Review of a minibinder against a bacterial DNA-binding protein

The site on this bacterial DNA-binding protein posed a problem of mixed chemistry. Spread over helices, strands and loops, it placed acidic and basic side chains among valines, leucines, prolines and aromatic rings. A binder had to cover nonpolar surface without leaving nearby charges stripped of water and unpaired.

Target sequence: MAIIREVKAAKLLMGKLAHGADLLEEITKICVDHDIYLGRVEALGAVKKARLGYYNQHVQEYHFYDLNQTLEITTLTGNISIKDGVPVVHAHITLSDKDGHAYGGHLAPGTIIFACEVVIQVLNGPMFERGLDQETGLPLWKMNE

Starting binder, 65 residues: NIPRLRREVKRLKRKIRRLEKKYPPDNPLLMKTKRDLGHTMLALGREVIKAEPPNIDLLTFIASQ

This is the structural model for those sequences.
């Protein structure tokens, strides 16, 4: 059964991320620096290279792939929640090459920004704390509270 | 280095727990301590990824700390 909690929009932040920075780390650092503990994120731009994750549901493990080429960021979408006072950015990304082939997956450290413009919607609401979900093996929101 | 950063994470988490018992969520010292933890966790994640080329998802790493 789905577990849903109401949240409210607080503010929007828009910005340009640093050339050469790690994409996931840069967004996480913004969340730390701006005290963002609940929100959503969108972004577009380009990367110098990428590292993507795929969750193997059978063995319940992440497998990672390196894309050592320049790529367009056509979609980045994610949420911002918390674990023990630390902002946690969970994002998926779709990237495209010069021929229009698309690659997508879980955003991992190792994805390096060429240019990136971001929107972060800060939300107010109950705490969405991450923890181990026994059914999936993933660090999902513990919604029993 | 990794052992030092792990100790600092533990210290900051203990401090946050103490401050949360005394102060509201918007207390400046509590907020600063949370930012310090965030920066320390980012630094720890960078060192772990360097030392062990990653099969580690950063979300999973942070969530397991």
């Amino acid at each position: 059964m789905a577990i849903i909690r109401e949240v409210k929009a607080a503010k929007l932040l828009m910005g340009k991320l640093a050339h050469g920075a790690d994409l996931l780390e840069e967004i996480t650092k913004i969340c730390v620096d701006h005290d963002i503990y609940l929100g959503r994120v969108e972004a577009l731009g380009a990367v110098k290279k990428a590292r993507l994750g795929y969750y193997n549901q059978h063995v319940q493990e992440y497998h990672f792939y390196d894309l050592n080429q320049t790529l367009e960021i056509t979609t980045l979408t994610g949420n911002i929640s918390i674990k023990d006072g630390v902002p946690v950015v969970h994002a998926h990304i779709t990237l495209s090459d010069k021929d229009g082939h698309a690659y997508g997956g879980h955003l991992a450290p190792g994805t390096i920004i060429f240019a990136c413009e971001v929107v972060i919607q800060v939300l107010n609401g109950p705490m969405f704390e991450r923890g181990l979900d026994q059914e999936t093996g993933l660090p999902l929101w513990k919604m029993n509270e | 280095n990794i052992p030092r950063l792990r100790r600092e994470v533990k210290r900051l988490k203990r401090k946050i727990r103490r401050l949360e018992k005394k102060y509201p969520p918007d207390n400046p010292l509590l907020m600063k301590t949370k930012r310090d933890l965030g920066h320390t966790m980012l630094a720890l994640g960078r060192e772990v990824i360097k030392a062990e080329p990653p099969n580690i998802d950063l979300l999973t790493f942070i969530a397991s700390q």

All structures and changes in binding described here were computed, and none was confirmed by experiment. Every swap was made in the binder, on the best design up to that point, called the current lead.

Round 1. R35Y and L59I were made together. R35, in helix 2, had rested against target V32 and D33 and formed a salt bridge with target D35, while L59, in helix 3, had touched target V88, H90, R130 and P139. The variant was predicted to bind far less tightly than the current lead, which was still the starting design. No reliable pose emerged, so new contacts could not be read. Losing a charge pair or changing the leucine's branching could each have hurt, but the effects could not be separated.

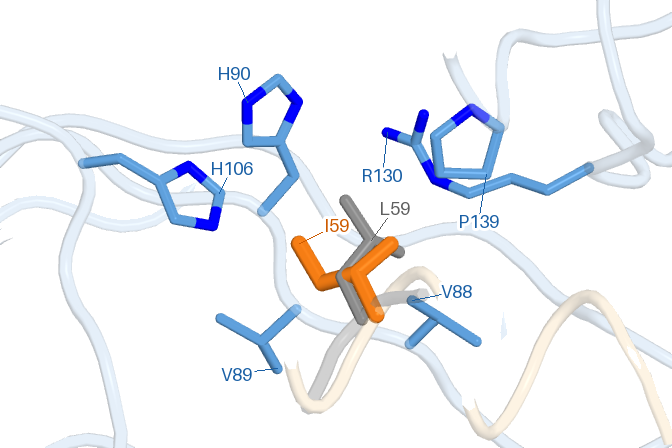
L59I is shown with target V88, H90, R130 and P139, with the old side chain gray, the new one orange and target residues blue. Throughout, dashed lines are the polar contacts of just the one model drawn; the text counts only contacts that most of the models share.

Round 2. D57E lengthened an acidic loop residue that had lain against target Y62 and H106 and hydrogen-bonded to the histidine. Introducing it left predicted affinity about unchanged, and it was not kept. E57 found no lasting partner, and the pose shifted. Binder L58 left target L24 and P109, binder L59 traded target V88 for R51 and F64, and binder I62 reached target P109. The gains may have offset the losses.

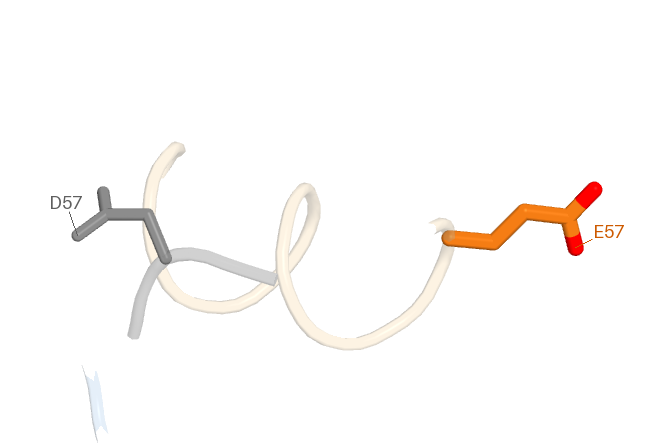
D57E is shown with the old binder laid onto the new pose and no target residue close enough to draw.

Round 3. M31R and I56F were paired. M31, in helix 2, had touched target D35, and I56, in the loop before helix 3, had only grazed target F64. The computed verdict was stabilizing, and both swaps entered the current lead. R31 stayed against target D35, while F56 settled on target P109. A positive charge beside an aspartate and an aromatic ring against a proline were both plausible gains, though neither was tested alone.

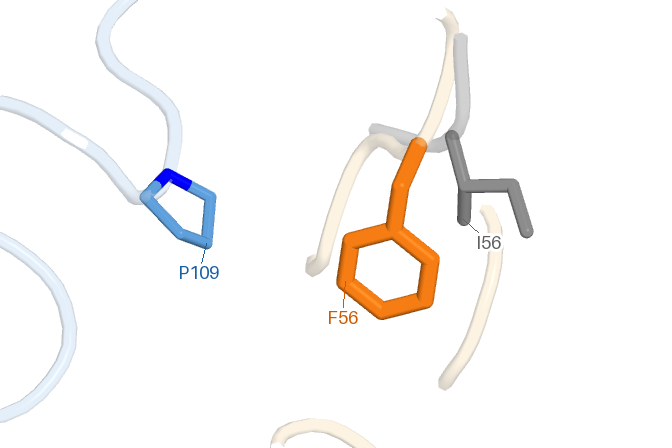
I56F is shown with target P109.

Round 4. P54E replaced a loop proline whose backbone had hydrogen-bonded to target R51. Modelled binding was better than that of the current lead, and the swap was carried forward. E54 made only marginal contact with the arginine, and the backbone bond passed to binder P53. No salt bridge appeared, so the benefit may have come from a resettled loop or from longer-range attraction to target R51.

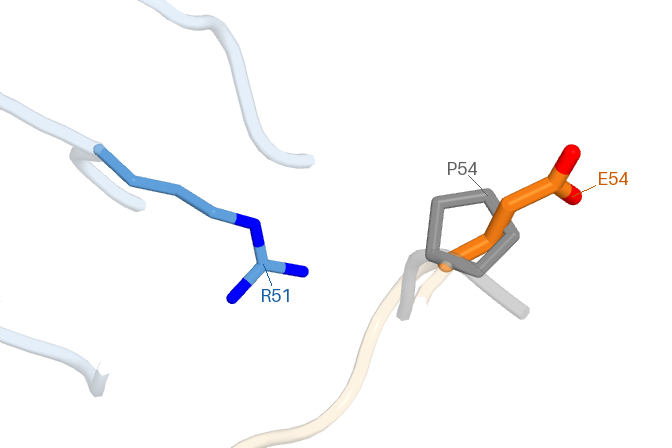
P54E is shown with target R51.

Round 5. R35Q put a neutral amide in place of the arginine that had touched target V32 and D33 and paired with target D35. Predicted binding trailed that of the current lead, and the swap was dropped. Q35 hydrogen-bonded to target D35 and the backbone of target D33, but the salt bridge and the valine contact were gone. Binder R31 also lost its contacts with target D35 and Y37. Hydrogen bonds apparently could not replace arginine's combination of reach, shape and charge.

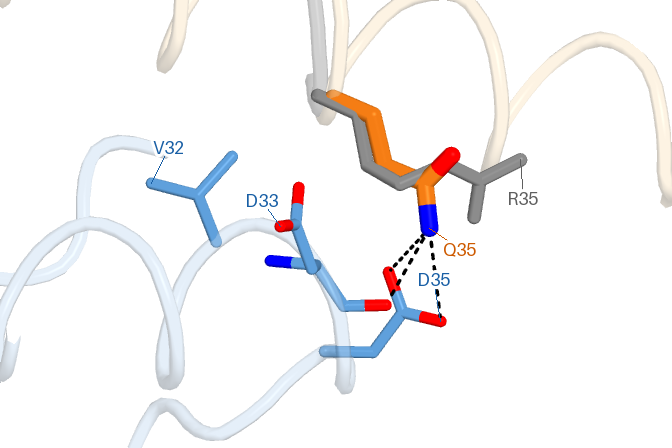
R35Q is shown with target V32, D33 and D35.

Round 6. H39F changed a helix 2 histidine that had leaned on target V32 and hydrogen-bonded to target D33. The resulting complex was predicted to be less tight than that of the current lead, so the histidine stayed. F39 touched both residues but could not supply the hydrogen bond, and binder R31 lost target D35 and Y37. A nonpolar ring was probably a poor neighbor for the aspartate.

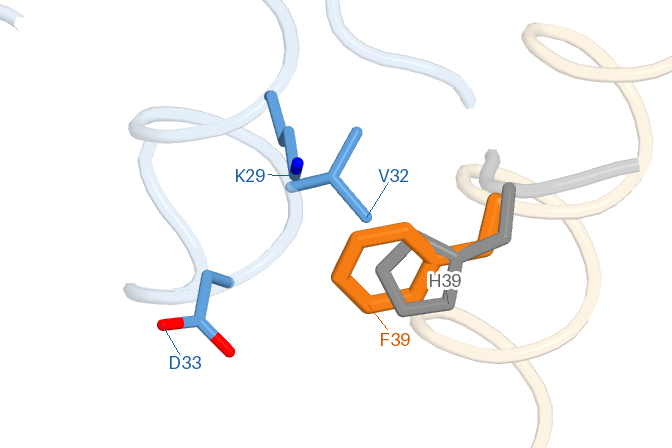
H39F is shown with target K29, V32 and D33.

Round 7. I62T placed a smaller, polar side chain in helix 3, where isoleucine had covered target V86 and V88. This decreased predicted affinity and was set aside. T62 held no consistent contact, the pose moved, and binder K13 lost its salt bridge to target D84. Binder L58 and L59 found target F64 and Y62, respectively, without making up the difference. The two valines seemed to need a larger nonpolar partner.

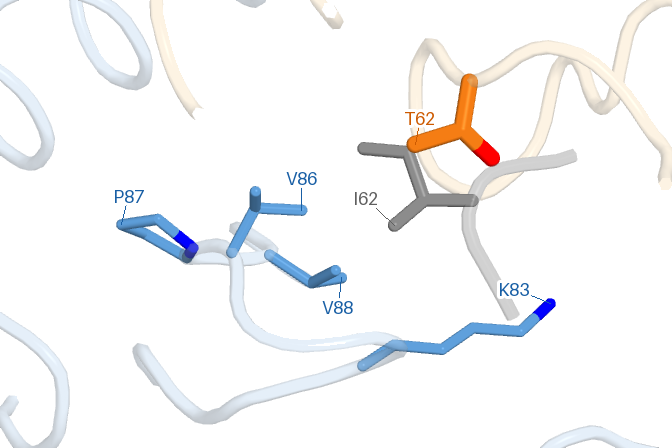
I62T is shown with target K83, V86, P87 and V88.

Round 8. P53Q replaced the loop proline whose backbone now hydrogen-bonded to target R51. The prediction was strongly destabilizing for binding, and the current lead stood. Q53 only brushed the arginine, and the bond was lost. Proline restricts backbone rotation, so it may have held the loop in the shape that this bond required.

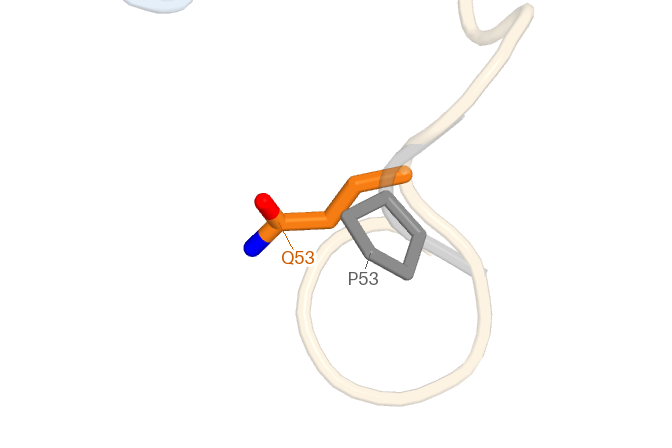
P53Q is shown with no target residue close enough to draw.

Round 9. R35K kept the positive charge at the position that had contacted target V32, D33 and D35. Computed binding was far worse than that of the current lead, and arginine was retained. K35 still touched target D33 and formed the salt bridge with D35, but no longer reached V32. Elsewhere, binder P53 lost its bond to target R51, and binder L59 left target R130. Charge alone appeared insufficient, perhaps because arginine's broad, flat end helped seat the helix. The local contacts did not explain why lysine fared worse than glutamine.

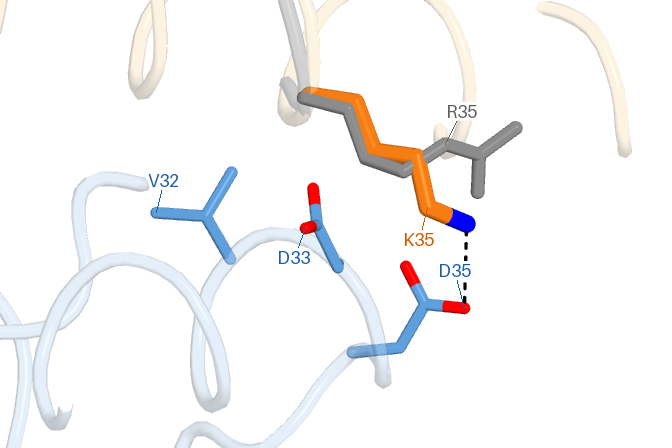
R35K is shown with target V32, D33 and D35.

Round 10. K34V shortened a helix 2 residue that had lain along target Y37 and G85. The variant fell far behind the current lead in predicted binding and was discarded. V34 kept the tyrosine contact but missed the glycine, and binder R31 came away from target D35. Lysine's long chain probably spanned the two target loops in a way that valine could not, and valine is also less favorable in a helix.

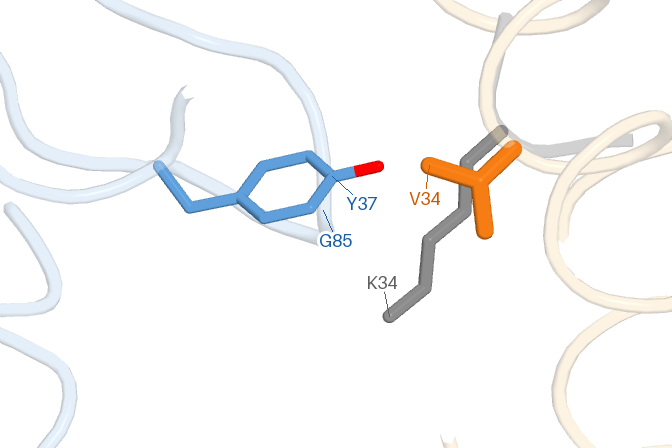
K34V is shown with target Y37 and G85.

Round 11. P53L put a nonpolar side chain at the proline that bonded through its backbone to target R51. The complex was predicted to be much weaker than that of the current lead, and the swap was not kept. L53 made no sustained contact with the target. Since polar and nonpolar replacements had both lost the bond, backbone shape looked more important than side-chain polarity.

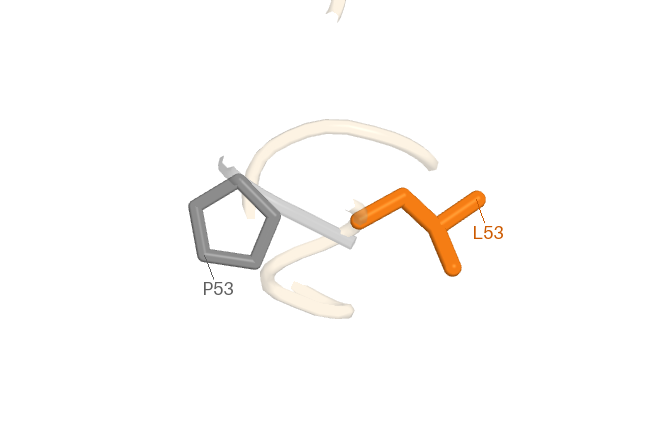
P53L is shown with no target residue close enough to draw.

Round 12. L37R introduced a charge in helix 2, where leucine had rested on target V86. Predicted affinity stayed about the same, and the current lead was unchanged. R37 kept the valine contact and added a hydrogen bond to the backbone of target D84, while binder R31 lost target Y37. The arginine's hydrocarbon stem apparently stood in for leucine, with no net gain from the extra bond.

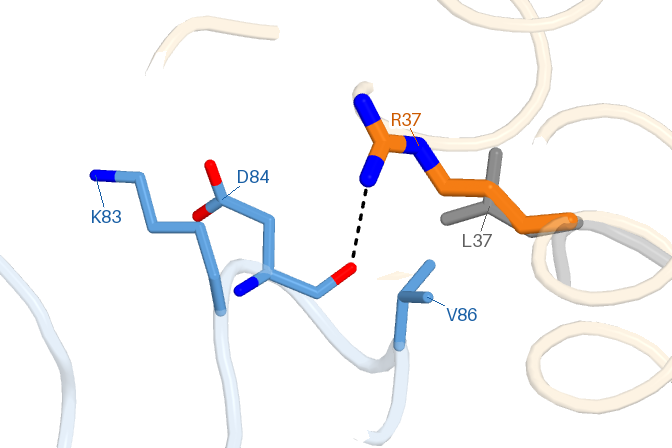
L37R is shown with target K83, D84 and V86.

Round 13. L37W and L59A were combined, enlarging the helix 2 residue on target V86 and trimming the helix 3 residue on target V88, H90, R130 and P139. The computed effect was strongly destabilizing, and neither swap was kept. The model gave no trustworthy pose. Alanine may have left a cavity, or tryptophan may have crowded the interface, but the round could not distinguish these causes.

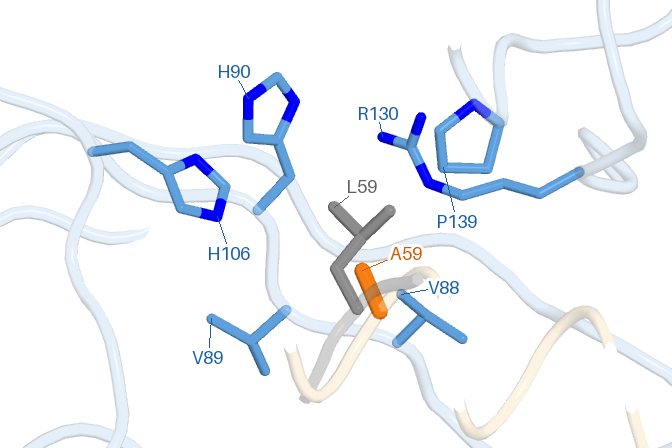
L59A is shown with target V88, H90, R130 and P139.

Round 14. K13Y and L37A were tried together. K13, in helix 1, had touched target D84 and formed a salt bridge with it, and L37 had covered target V86. Modelled binding was on par with that of the current lead, which stayed in place. Y13 lay against target D84 and V86, while A37 scarcely reached the valine. The tyrosine may have compensated for both the lost salt bridge and the smaller side chain, or neither original contact contributed much.

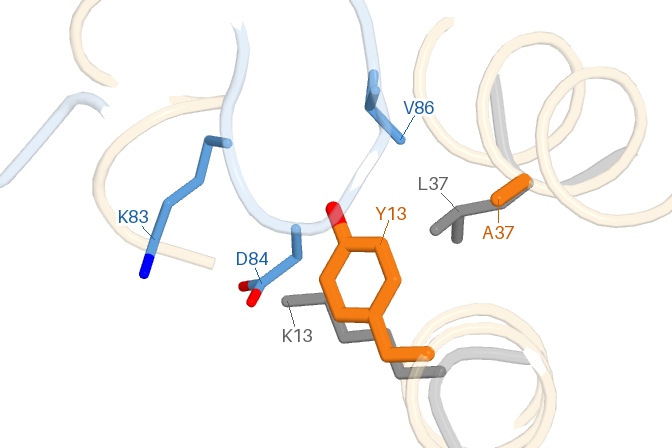
K13Y and L37A are shown with target K83, D84 and V86.

Round 15. L37W and R46D changed two helix 2 residues, the leucine on target V86 and the arginine that had formed a salt bridge with target E25. Predicted binding lagged far behind that of the current lead, and both were dropped. W37 lay against target D84 and V86, while D46 put a negative charge close to target E25. Repulsion in place of attraction was a likely cause, although tryptophan, never tested alone, could have contributed.

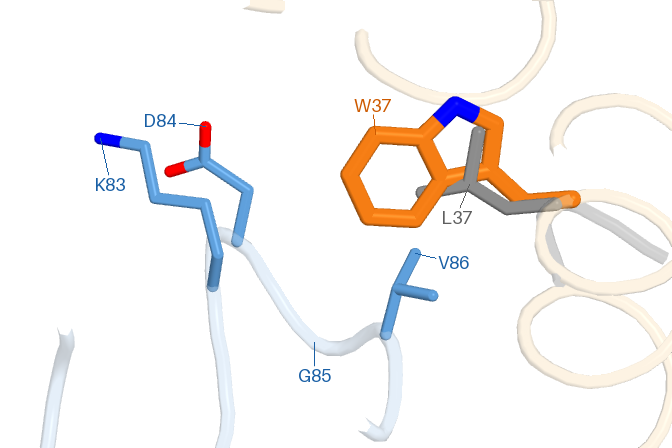
L37W is shown with target K83, D84, G85 and V86.

Round 16. P53F brought an aromatic ring to the loop position whose backbone bonded to target R51. The variant was predicted to bind far less tightly than the current lead, so proline remained. F53 barely met the arginine and lacked the backbone bond. Three chemically different replacements had now behaved alike, supporting a role for proline in shaping the loop.

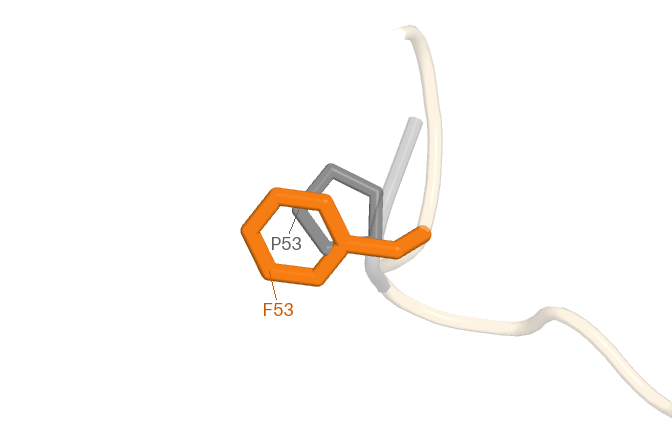
P53F is shown with no target residue close enough to draw.

Round 17. A63V enlarged a helix 3 residue that had touched only target P139. Introducing it increased predicted affinity, and the variant became the current lead. V63 kept the proline contact and also reached target K83, R130 and G131, while binder R46 gained packing against target E25. The added methyl groups probably filled space beside the nonpolar stems of the target's lysine and arginine.

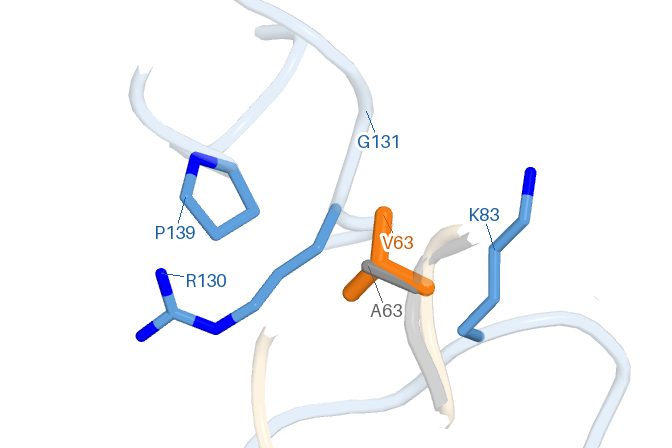
A63V is shown with target K83, R130, G131 and P139.

Round 18. I49Y placed an aromatic ring in helix 2, where isoleucine had touched target P109. The computed verdict was stabilizing, and the swap joined the current lead. Y49 lay against both target P109 and R51, and binder E54 gained a backbone hydrogen bond to that arginine. Binder R46 lost its extra packing on target E25 but kept the salt bridge. The flat ring likely suited both the proline and the arginine, and may have steadied the adjoining loop.

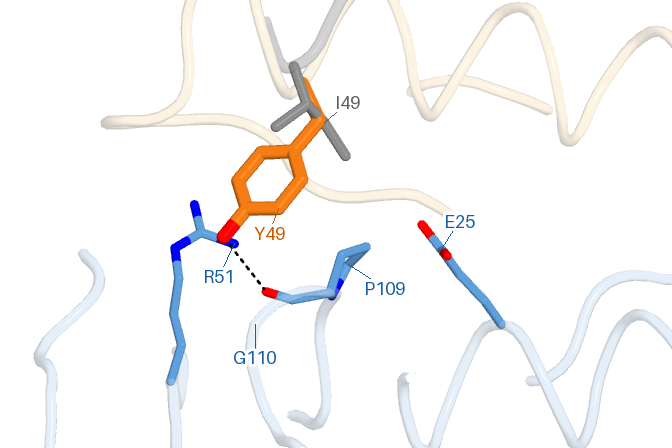
I49Y is shown with target E25, R51, P109 and G110.

The best design overall carried M31R, I49Y, P54E, I56F and A63V. It was predicted to bind far better than the starting design, with a confidently modelled interface.

Final sequence: NIPRLRREVKRLKRKIRRLEKKYPPDNPLLRKTKRDLGHTMLALGREVYKAEPENFDLLTFIVSQ

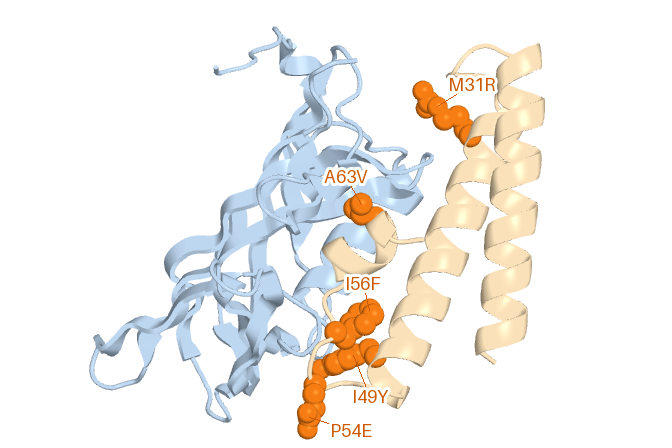
The final complex is shown with the target pale blue, the binder pale orange and the side chains that differ from the start as orange spheres.

Along helix 2, the predictions favored positive or hydrogen-bonding partners for the target's acids: binder R35 at target D35, H39 at target D33 and R46 at target E25. Binder R31 also formed a salt bridge with target D35 in the final model, and the long K34 spanned target Y37 and G85. Around target R51 and P109, they favored aromatic Y49 and a loop with P53 and E54, whose backbone bonded to the arginine. Binder F56 added a ring against target P109, though its benefit was never separated from that of R31.

On helix 3, the favored side chains were nonpolar, with binder I62 over target V86 and V88, and V63 beside target K83, R130, G131 and P139. Binder L59 had broad contacts here, but was changed only in paired swaps. Binder positions 13, 37 and 57 tolerated some change without a predicted gain. The predictions argued against replacing binder P53 or R35, even with lysine in the latter case, and against valine at 34, phenylalanine at 39 or threonine at 62. With less certainty, they also disfavored an acid facing target E25 and tryptophan at binder position 37.